# A nanobody against a winged helix-turn-helix regulator

The target is a winged helix-turn-helix transcriptional regulator from a Phycisphaerae bacterium.

Target sequence: MKPSRRERNSAAGVQPIVARRGHQGGADEFAMIFVALGESTRLAIMQLLPRQAVCKDMYNVVELAQELGLTQPTVSHHLKLLREARLVKCRRQCNSLYFYVNQPAVLRWMAETKKRFGCC

Starting nanobody, numbered sequentially along the chain: QVQLVESGGGLVQPGGSLRLSCVASGFTFDTKLANWFRQAPGKEREFVAGVVWEVNITYYADSVKGRFTVSRDDAKNTVYLQMNSLKPEDTGVYYCKRSLRGTREALWGQGTQVTVSS

Co-folded model of the target and the binder:
Amino acid sequence: MKPSRRERNSAAGVQPIVARRGHQGGADEFAMIFVALGESTRLAIMQLLPRQAVCKDMYNVVELAQELGLTQPTVSHHLKLLREARLVKCRRQCNSLYFYVNQPAVLRWMAETKKRFGCC
Amino acid sequence: QVQLVESGGGLVQPGGSLRLSCVASGFTFDTKLANWFRQAPGKEREFVAGVVWEVNITYYADSVKGRFTVSRDDAKNTVYLQMNSLKPEDTGVYYCKRSLRGTREALWGQGTQVTVSS
Repeated sequence: MKPSRRERNSAAGVQPIVARRGHQGGADEFAMIFVALGESTRLAIMQLLPRQAVCKDMYNVVELAQELGLTQPTVSHHLKLLREARLVKCRRQCNSLYFYVNQPAVLRWMAETKKRFGCC
Repeated sequence: QVQLVESGGGLVQPGGSLRLSCVASGFTFDTKLANWFRQAPGKEREFVAGVVWEVNITYYADSVKGRFTVSRDDAKNTVYLQMNSLKPEDTGVYYCKRSLRGTREALWGQGTQVTVSS
């Protein structure tokens, strides 16, 4: 379903759908993950980040931007979107935030995807 | 030692196409990322396109999405940049870069000139 836009006909007597966050969390949360992963730069970030919080493997924003060739504000924006979808976590170390993949969340999303869309 | 050499640049009219090559020679290495950057005279070098090597995920600057495509030929140790629908603002020196596993060091090529003008 496309996002709401110049909505539906008001004369038809059909109530506009008023979406509230926080209803059946599973379905809403599931859709948010697809939105967050539906961009190639964010997919690249997910492939570069480690799956565990190992200090030598994690990246802060500066390091990740340098590695990808992107600006720090661009990387920070993408990390914010991934973090809001609970796909990445961060740890503070030496006055910097370091990032890694929330692997349990990714695994749950994969299992749910197979359940809903898999053939068997 | 390991070198990156770009080629394929040149003069082209607006709307034209070019294919850049970046050949890695010398020691084979474990590439993490390959990137293309460009620099116009008097401007800072800017990101153009990249690929995450292991999984072949490509990503692009907004200004080139839909017009440029990164690809690679592993047998020739070469990364390509196919540039279509070229515009004068695409003019600049194009550089390839490789980031390697096991080090924070990156390899850079010397660049190839692309000029788009009528």

All structures and changes in binding here are computed predictions, not measurements.

## The binder's three loops

In the binder's CDR2, Val55 rests against Gln47 on a target helix. Is the Val55Leu variant a better binder than the parent, meaning the best design so far? No, they are predicted to be on par, so the parent stays. Leucine makes no steady contact with the target, which suggests that the touch on Gln47 is worth little by itself.

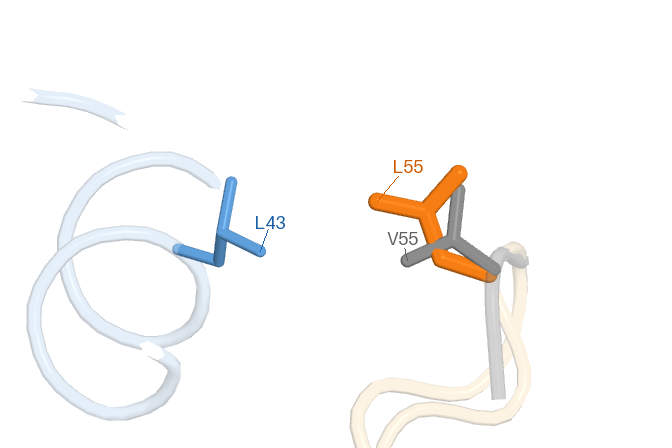
Val55Leu near target Leu43, with the old side chain overlaid in gray, the new one in orange and target residues in blue. Here and below, any dashes link polar atoms that lie close in one sampled model; some don't hold up in repeat predictions, and the text doesn't count them.

Arg104 in CDR3 forms a salt bridge with the target's Glu63. Does Arg104Val reduce affinity? Yes, the predicted affinity falls, and the swap is dropped. The variant has no reliable docked position. A short, uncharged valine cannot pair with a glutamate, so the missing bridge is the likely cause.

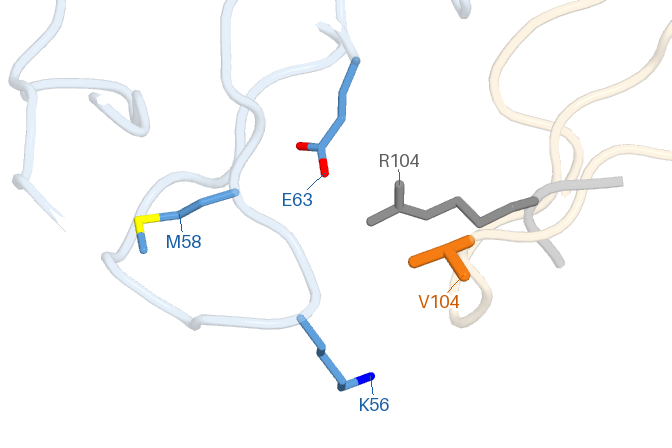
Arg104Val with target Lys56, Met58 and Glu63.

Lys32 in CDR1 lies against the target's Leu48 and Glu67, forming a salt bridge with the latter. Would Lys32Thr make the nanobody bind any differently? No, the model finds essentially no difference, and lysine stays. Threonine loses those contacts, but the binder shifts and gains hydrogen bonds from Arg101 to target Gln47, and from Thr103 and the Arg104 backbone to target Asp57. These may make up for the loss.

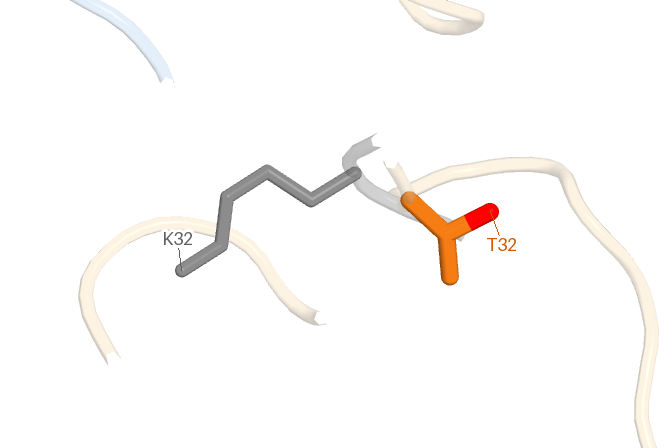
Lys32Thr, with the parent overlaid on the new pose and no target residue close enough to draw.

## CDR3 and the target's acidic helix

The binder's Ser99 only grazes target Glu67. Does the Ser99Arg variant show enhanced affinity? No, its predicted affinity is comparable, and it is not adopted. Arginine forms a salt bridge with Glu67 and leans on the target's Tyr59, while binder Asn35 gains a hydrogen bond to the Glu67 backbone. However, the binder moves, and its own Tyr59 leaves target Ala44, so gains and losses may cancel.

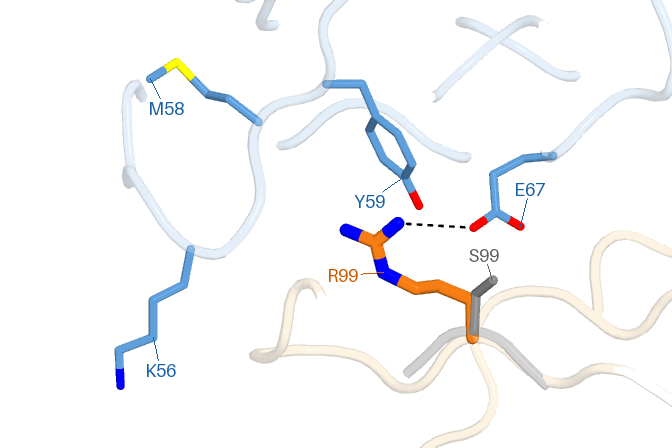
Ser99Arg with target Lys56, Met58, Tyr59 and Glu67, the parent overlaid on the new pose.

What verdict would you give Ser99Gly, which removes that small side chain beside Glu67? Unfavourable: predicted binding goes down, and serine stays. No convincing complex emerges. So faint a contact hardly explains the loss, though glycine's flexibility could loosen the base of CDR3.

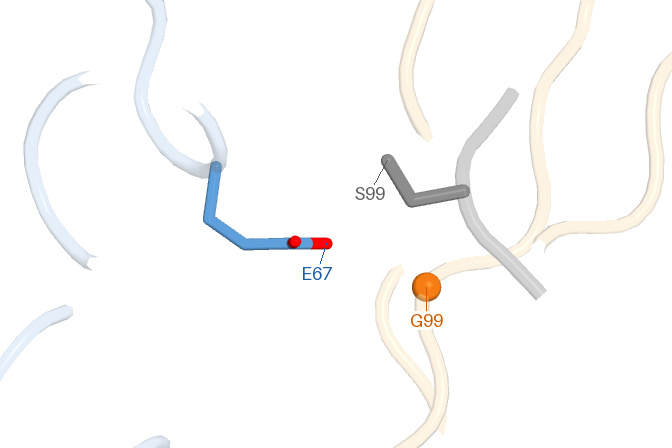
Ser99Gly beside target Glu67.

Would Ser99Asp, at the same spot beside Glu67, outcompete the parent? No, it would be expected to lose, and it is set aside. The model cannot place this variant with confidence, plausibly because aspartate brings a negative charge up to the target's glutamate.

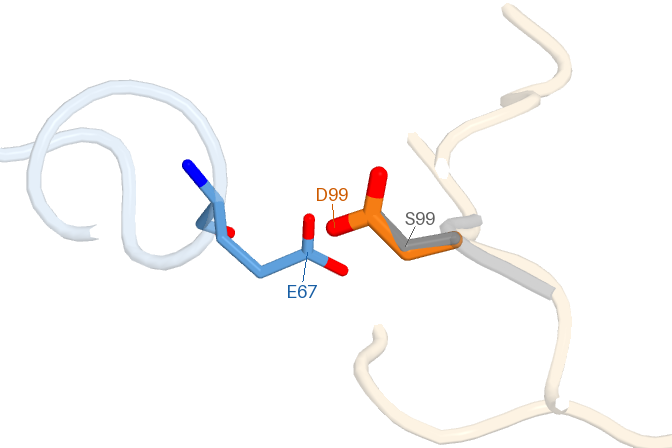
Ser99Asp beside target Glu67, overlaid on the parent's pose.

## Contacts from CDR2 and CDR3

The binder's Tyr59 sits against target Ser40, Ala44 and Leu68 and hydrogen-bonds to the Leu68 backbone, while Lys97 hydrogen-bonds to the backbone of target Gln66. Does combining Tyr59Gln with Lys97Asn give a better binder? No, it is predicted to be poorer, and neither swap is kept. The docking becomes uncertain. Glutamine lacks the ring's broad surface and asparagine lacks lysine's reach, so either could be responsible.

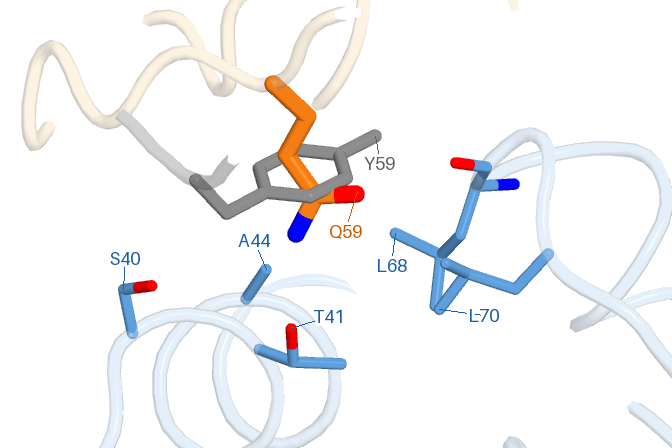
Tyr59Gln with target Ser40, Thr41, Ala44, Leu68 and Leu70.

Arg101 in CDR3 has no steady contact with the target. Does Arg101Lys reduce affinity? No, it greatly raises the predicted affinity, and this variant becomes the parent. Lysine has no steady contact here either, and the one addition is a distant hydrogen bond from the backbone of binder Thr58 to target Ser40. The contacts do not explain so large a gain.

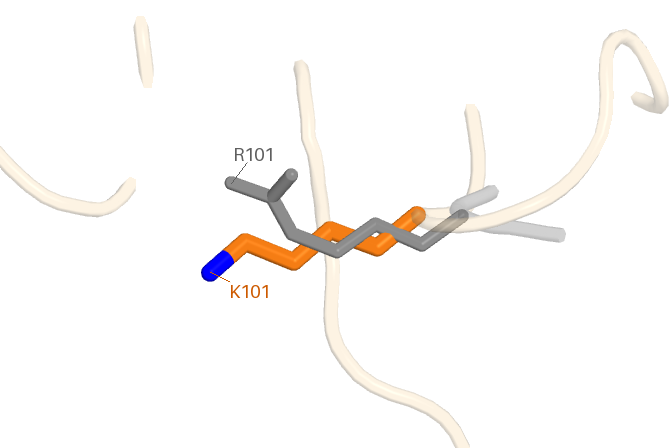
Arg101Lys, with no target residue close enough to draw.

In the new parent, Ser99 still just brushes target Glu67. Would Ser99Asp change binding now? Yes, the modelled binding is much weaker, and the swap is rejected. Once again there is no dependable pose. Seeing this in two backgrounds strengthens the inference that an acid is unwelcome so near Glu67.

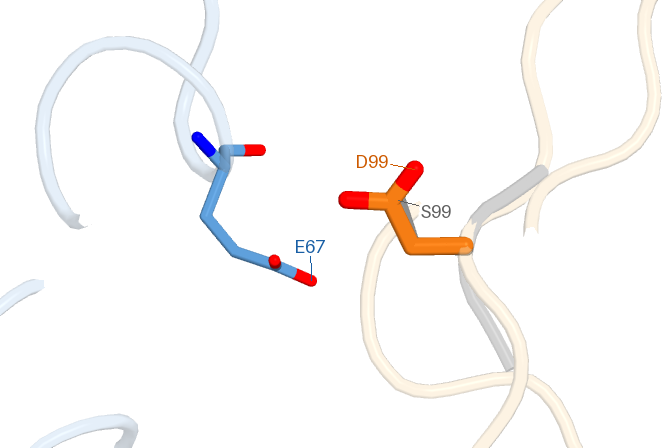
Ser99Asp in the Lys101 background, overlaid on the parent's pose beside target Glu67.

## Packing against the target's helices

Leu33 in CDR1 nestles against the target's Leu48, Glu67 and Leu68. Does Leu33Lys show enhanced affinity? No, predicted affinity is diminished, so leucine stays. Lysine still touches Leu48 and hydrogen-bonds to the Glu67 backbone, but it loses Leu68. The salt bridge to Glu67 passes from binder Lys32 to Lys97, and despite some new packing elsewhere, framework residues Phe37 and Phe47 lose target Gly69 and Leu70, respectively. A charge probably sits poorly between two target leucines.

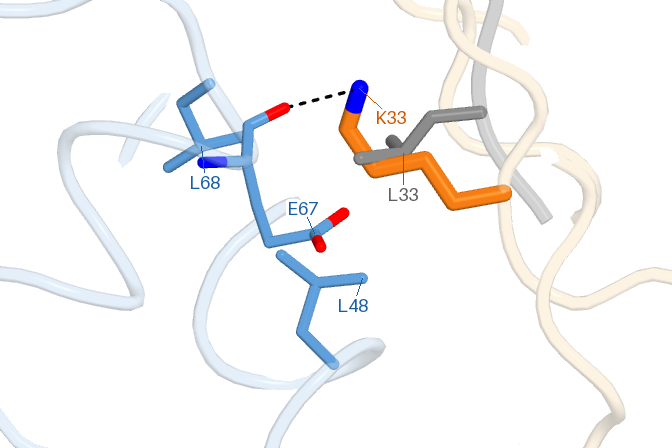
Leu33Lys with target Leu48, Glu67 and Leu68.

What is the verdict on Val55Ile, which adds one carbon to the side chain touching target Gln47? Unfavourable: computed binding drops, and valine is retained. Isoleucine keeps the Gln47 contact, but binder Ile57 comes away from target Ala44. Since leucine was tolerated, shape may matter more than size, with the larger beta-branched residue nudging its neighbour.

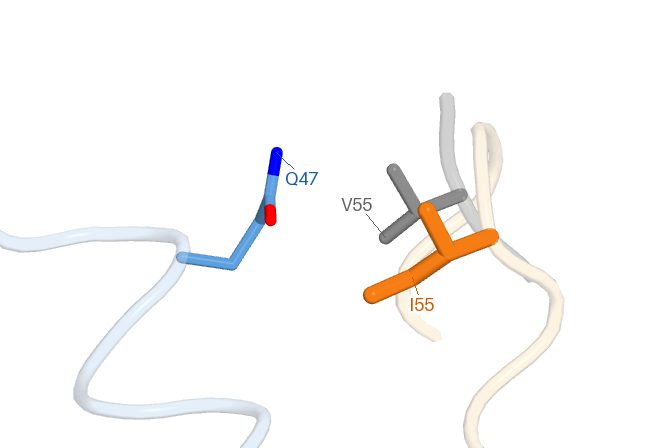
Val55Ile against target Gln47.

Would Ser99Phe, which puts a ring where serine skims target Glu67, outcompete the parent? Yes, it is expected to, and it becomes the new parent. Phenylalanine presses against Glu67, although binder Lys97 loses its hydrogen bond to the target's Gln66 backbone. The ring probably fills space that serine leaves empty, without the repulsion of aspartate or the shift seen with arginine.

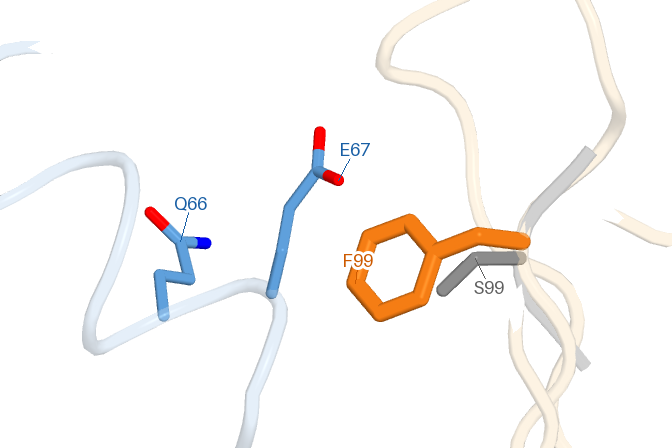
Ser99Phe with target Gln66 and Glu67.

Ile57 in CDR2 lies on target Leu43 and Ala44, whereas Ala106 in CDR3 has no steady partner. Does Ile57Val with Ala106Glu make a better binder? No, the pair is predicted to be poorer and is discarded. Valine keeps both contacts, glutamate grazes target Gln66, and binder Lys97 regains its bond to that residue. However, binder Thr58 loses its hydrogen bond to target Ser40, perhaps because the smaller valine seats CDR2 less well. This variant alone cannot separate the two swaps.

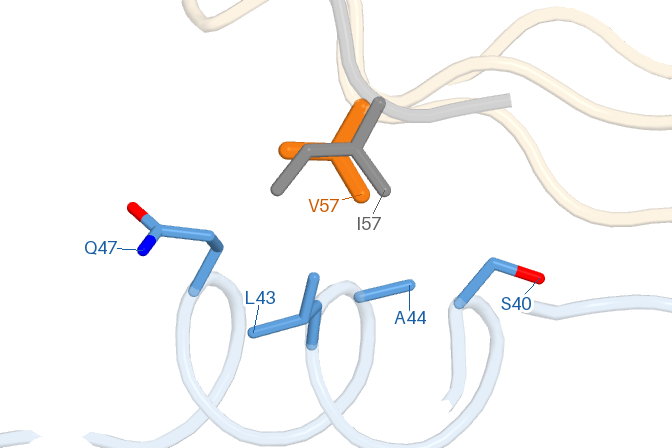
Ile57Val, made together with Ala106Glu, near target Ser40, Leu43, Ala44 and Gln47.

The binder's Tyr59 now covers target Ser40, Ala44, Leu68 and Leu70, still bonding to the Leu68 backbone. Besides its bridge to Glu63, Arg104 touches the target's Tyr59 and hydrogen-bonds to the backbones of target Lys56 and Met58. Do Tyr59Phe and Arg104Gly together reduce affinity? Yes, the model has it falling, and both are dropped. Phenylalanine keeps most of the packing but lacks the hydrogen bond, while glycine scarcely reaches target Lys56 and Asp57. The binder shifts, trading several other contacts. Both swaps remove polar anchors, so either may contribute.

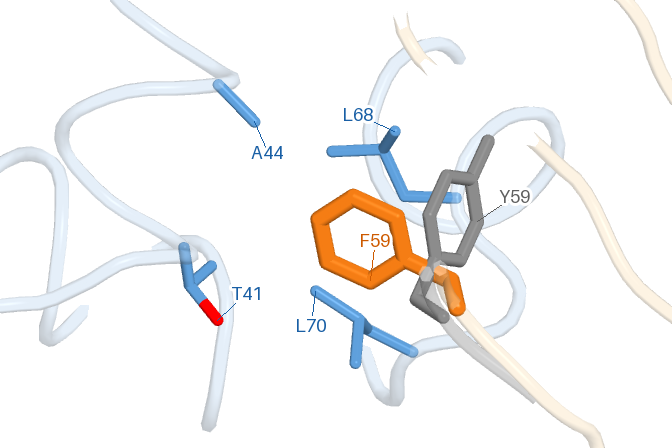
Tyr59Phe with target Thr41, Ala44, Leu68 and Leu70, the parent overlaid on the new pose.

Would Tyr59Glu alone, replacing the binder's ring on that same Ala44, Leu68 and Leu70 patch, alter binding? Yes, binding is predicted to be far weaker, so tyrosine stays. No credible pose is found. Glutamate would give up the aromatic surface and put a charge on a largely nonpolar patch, with target Glu39 nearby.

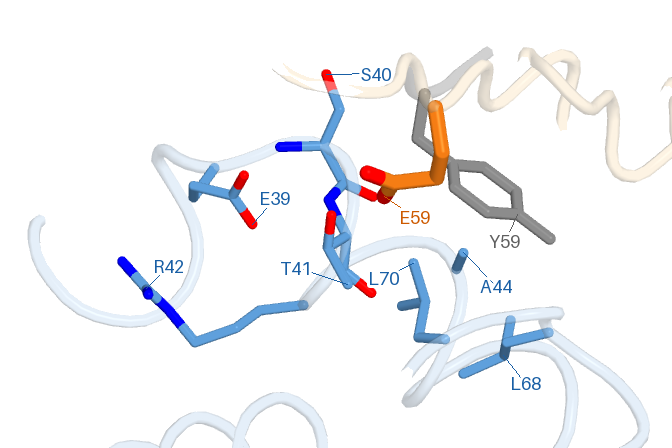
Tyr59Glu overlaid on the parent's pose, near target Glu39, Ala44, Leu68 and Leu70.

Does Ile57Val by itself, trimming the side chain on target Leu43 and Ala44, enhance affinity? No, predicted affinity is sharply diminished, and isoleucine stays. Valine touches Ser40 and Leu43 but loses Ala44, and binder Tyr59 slips off target Leu70. Isoleucine's extra carbon seems to help seat CDR2. The loss was milder alongside Ala106Glu, hinting that the glutamate helps.

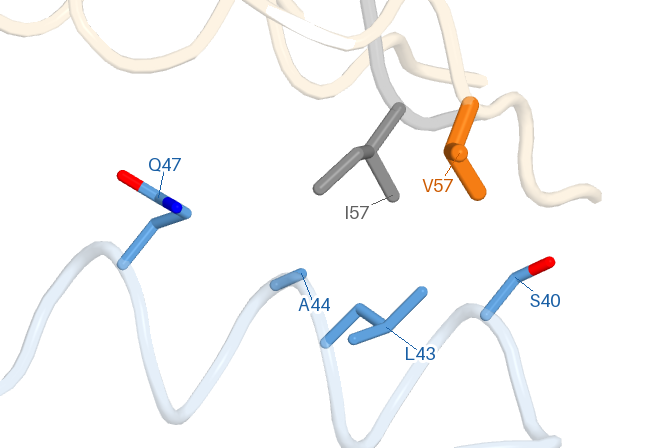
Ile57Val alone, with target Ser40, Leu43, Ala44 and Gln47.

## CDR3 and CDR1 around the target's Glu63 and Gln66

Neither Gly102 nor Ala106 in CDR3 touches the target steadily. What verdict would you give Gly102Asp with Ala106Glu? Favourable: predicted binding goes up, and both swaps enter the parent. Aspartate makes no steady contact, and glutamate only skims target Gln66. Elsewhere, binder Lys32, Asn35 and Lys97 gain hydrogen bonds to the backbones of target Leu48, Leu68 and Gln66, respectively. Lys32 and Asn35 give up their bonds to target Glu67, and Arg104 its bond to target Lys56. The benefit looks indirect and cannot be firmly assigned to either swap.

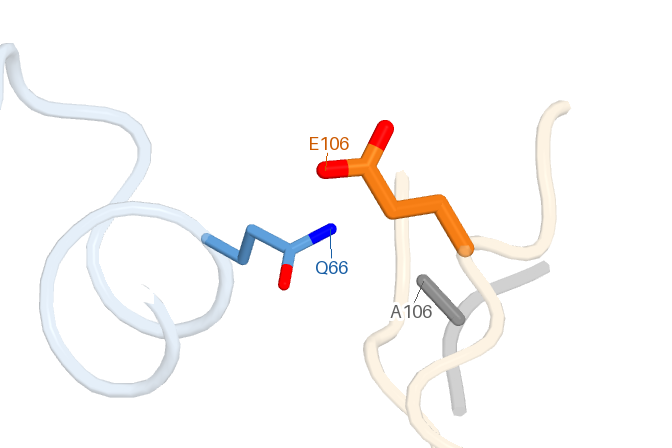
Ala106Glu, made together with Gly102Asp, near target Gln66, the parent overlaid on the new pose.

Lys32 now rests on target Leu48 and bonds to its backbone, while Glu106 brushes target Gln66. Would Lys32Ile with Glu106Thr outcompete the parent? No, it is expected to lose by a wide margin and is rejected. Neither new residue holds a steady contact, and binder Lys101 loses a salt bridge that it makes to target Glu63 in the parent. Either swap could be responsible: Lys32 was replaceable earlier, but by threonine and in a different background.

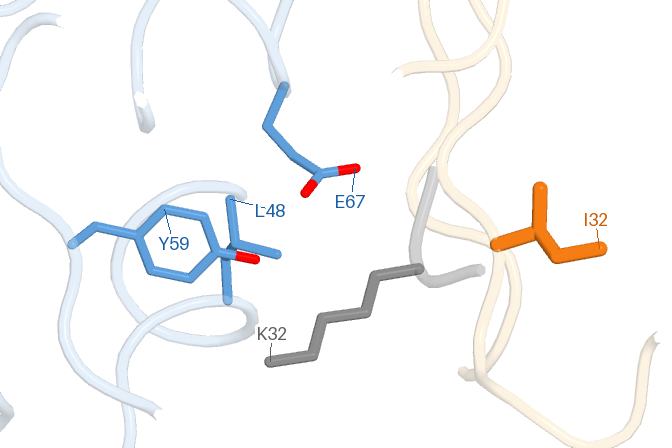
Lys32Ile, made together with Glu106Thr, near target Leu48, Tyr59 and Glu67.

Arg104 lies against target Glu63 and forms a salt bridge with it. Is the Arg104Lys variant a better binder? No, the two are modelled as on par, so arginine stays. Lysine preserves both the packing and the bridge. Taken with the valine and glycine variants, this suggests that a long, positive side chain is what counts here.

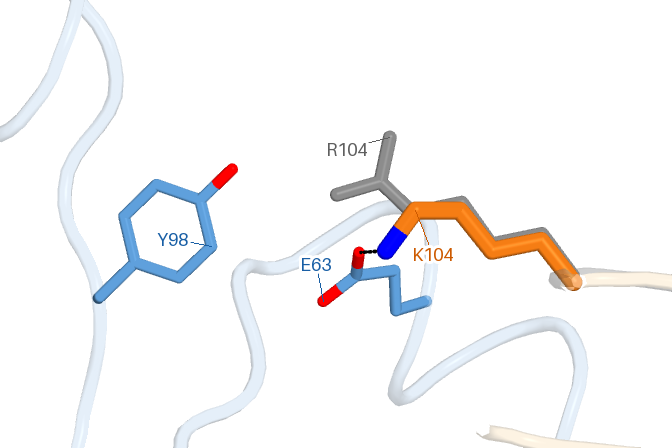
Arg104Lys with target Glu63 and Tyr98.

## What this target wants from a binder

The best design carries Ser99Phe, Arg101Lys, Gly102Asp and Ala106Glu. It is predicted to bind far better than the starting nanobody, with a confidently modelled interface.

Its sequence: QVQLVESGGGLVQPGGSLRLSCVASGFTFDTKLANWFRQAPGKEREFVAGVVWEVNITYYADSVKGRFTVSRDDAKNTVYLQMNSLKPEDTGVYYCKRFLKDTREELWGQGTQVTVSS

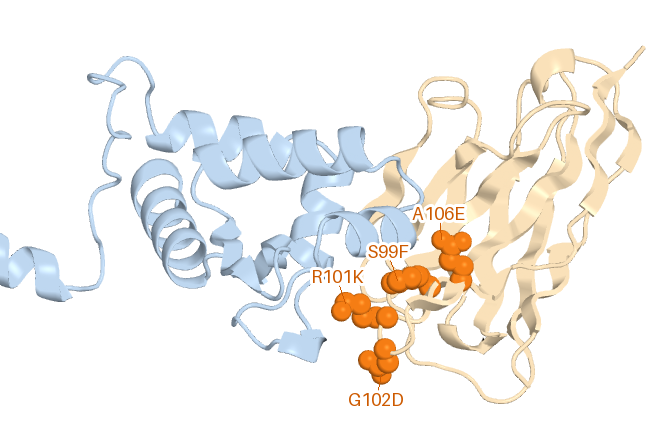
The final complex, with the target in pale blue, the binder in pale orange and the changed side chains as orange spheres.

The predictions favour close, mostly nonpolar packing on the target's Leu43, Ala44, Leu48, Leu68 and Leu70. The binder supplies this through Leu33, Ile57 and Tyr59, whose hydroxyl can also bond to the target backbone. Val55 sits at the edge, and framework residues Phe37 and Phe47 cover the target's Gly69 loop.

Along the target's acidic helix, they favour phenylalanine at binder position 99, against Gln66 and Glu67, and arginine or lysine at 104, facing Glu63. Lysine is preferred at 101, where it ultimately reaches Glu63 and the target's Lys56, Met58 and Tyr59. Binder Lys32, Asn35 and Lys97 add hydrogen bonds to the target backbone, and the Asp102 and Glu106 pair is favoured despite little direct contact.

The predictions argue against aspartate or glycine at binder position 99, lysine at 33, glutamate at 59, isoleucine at 55, a shortened side chain at 57 and a small, uncharged one at 104.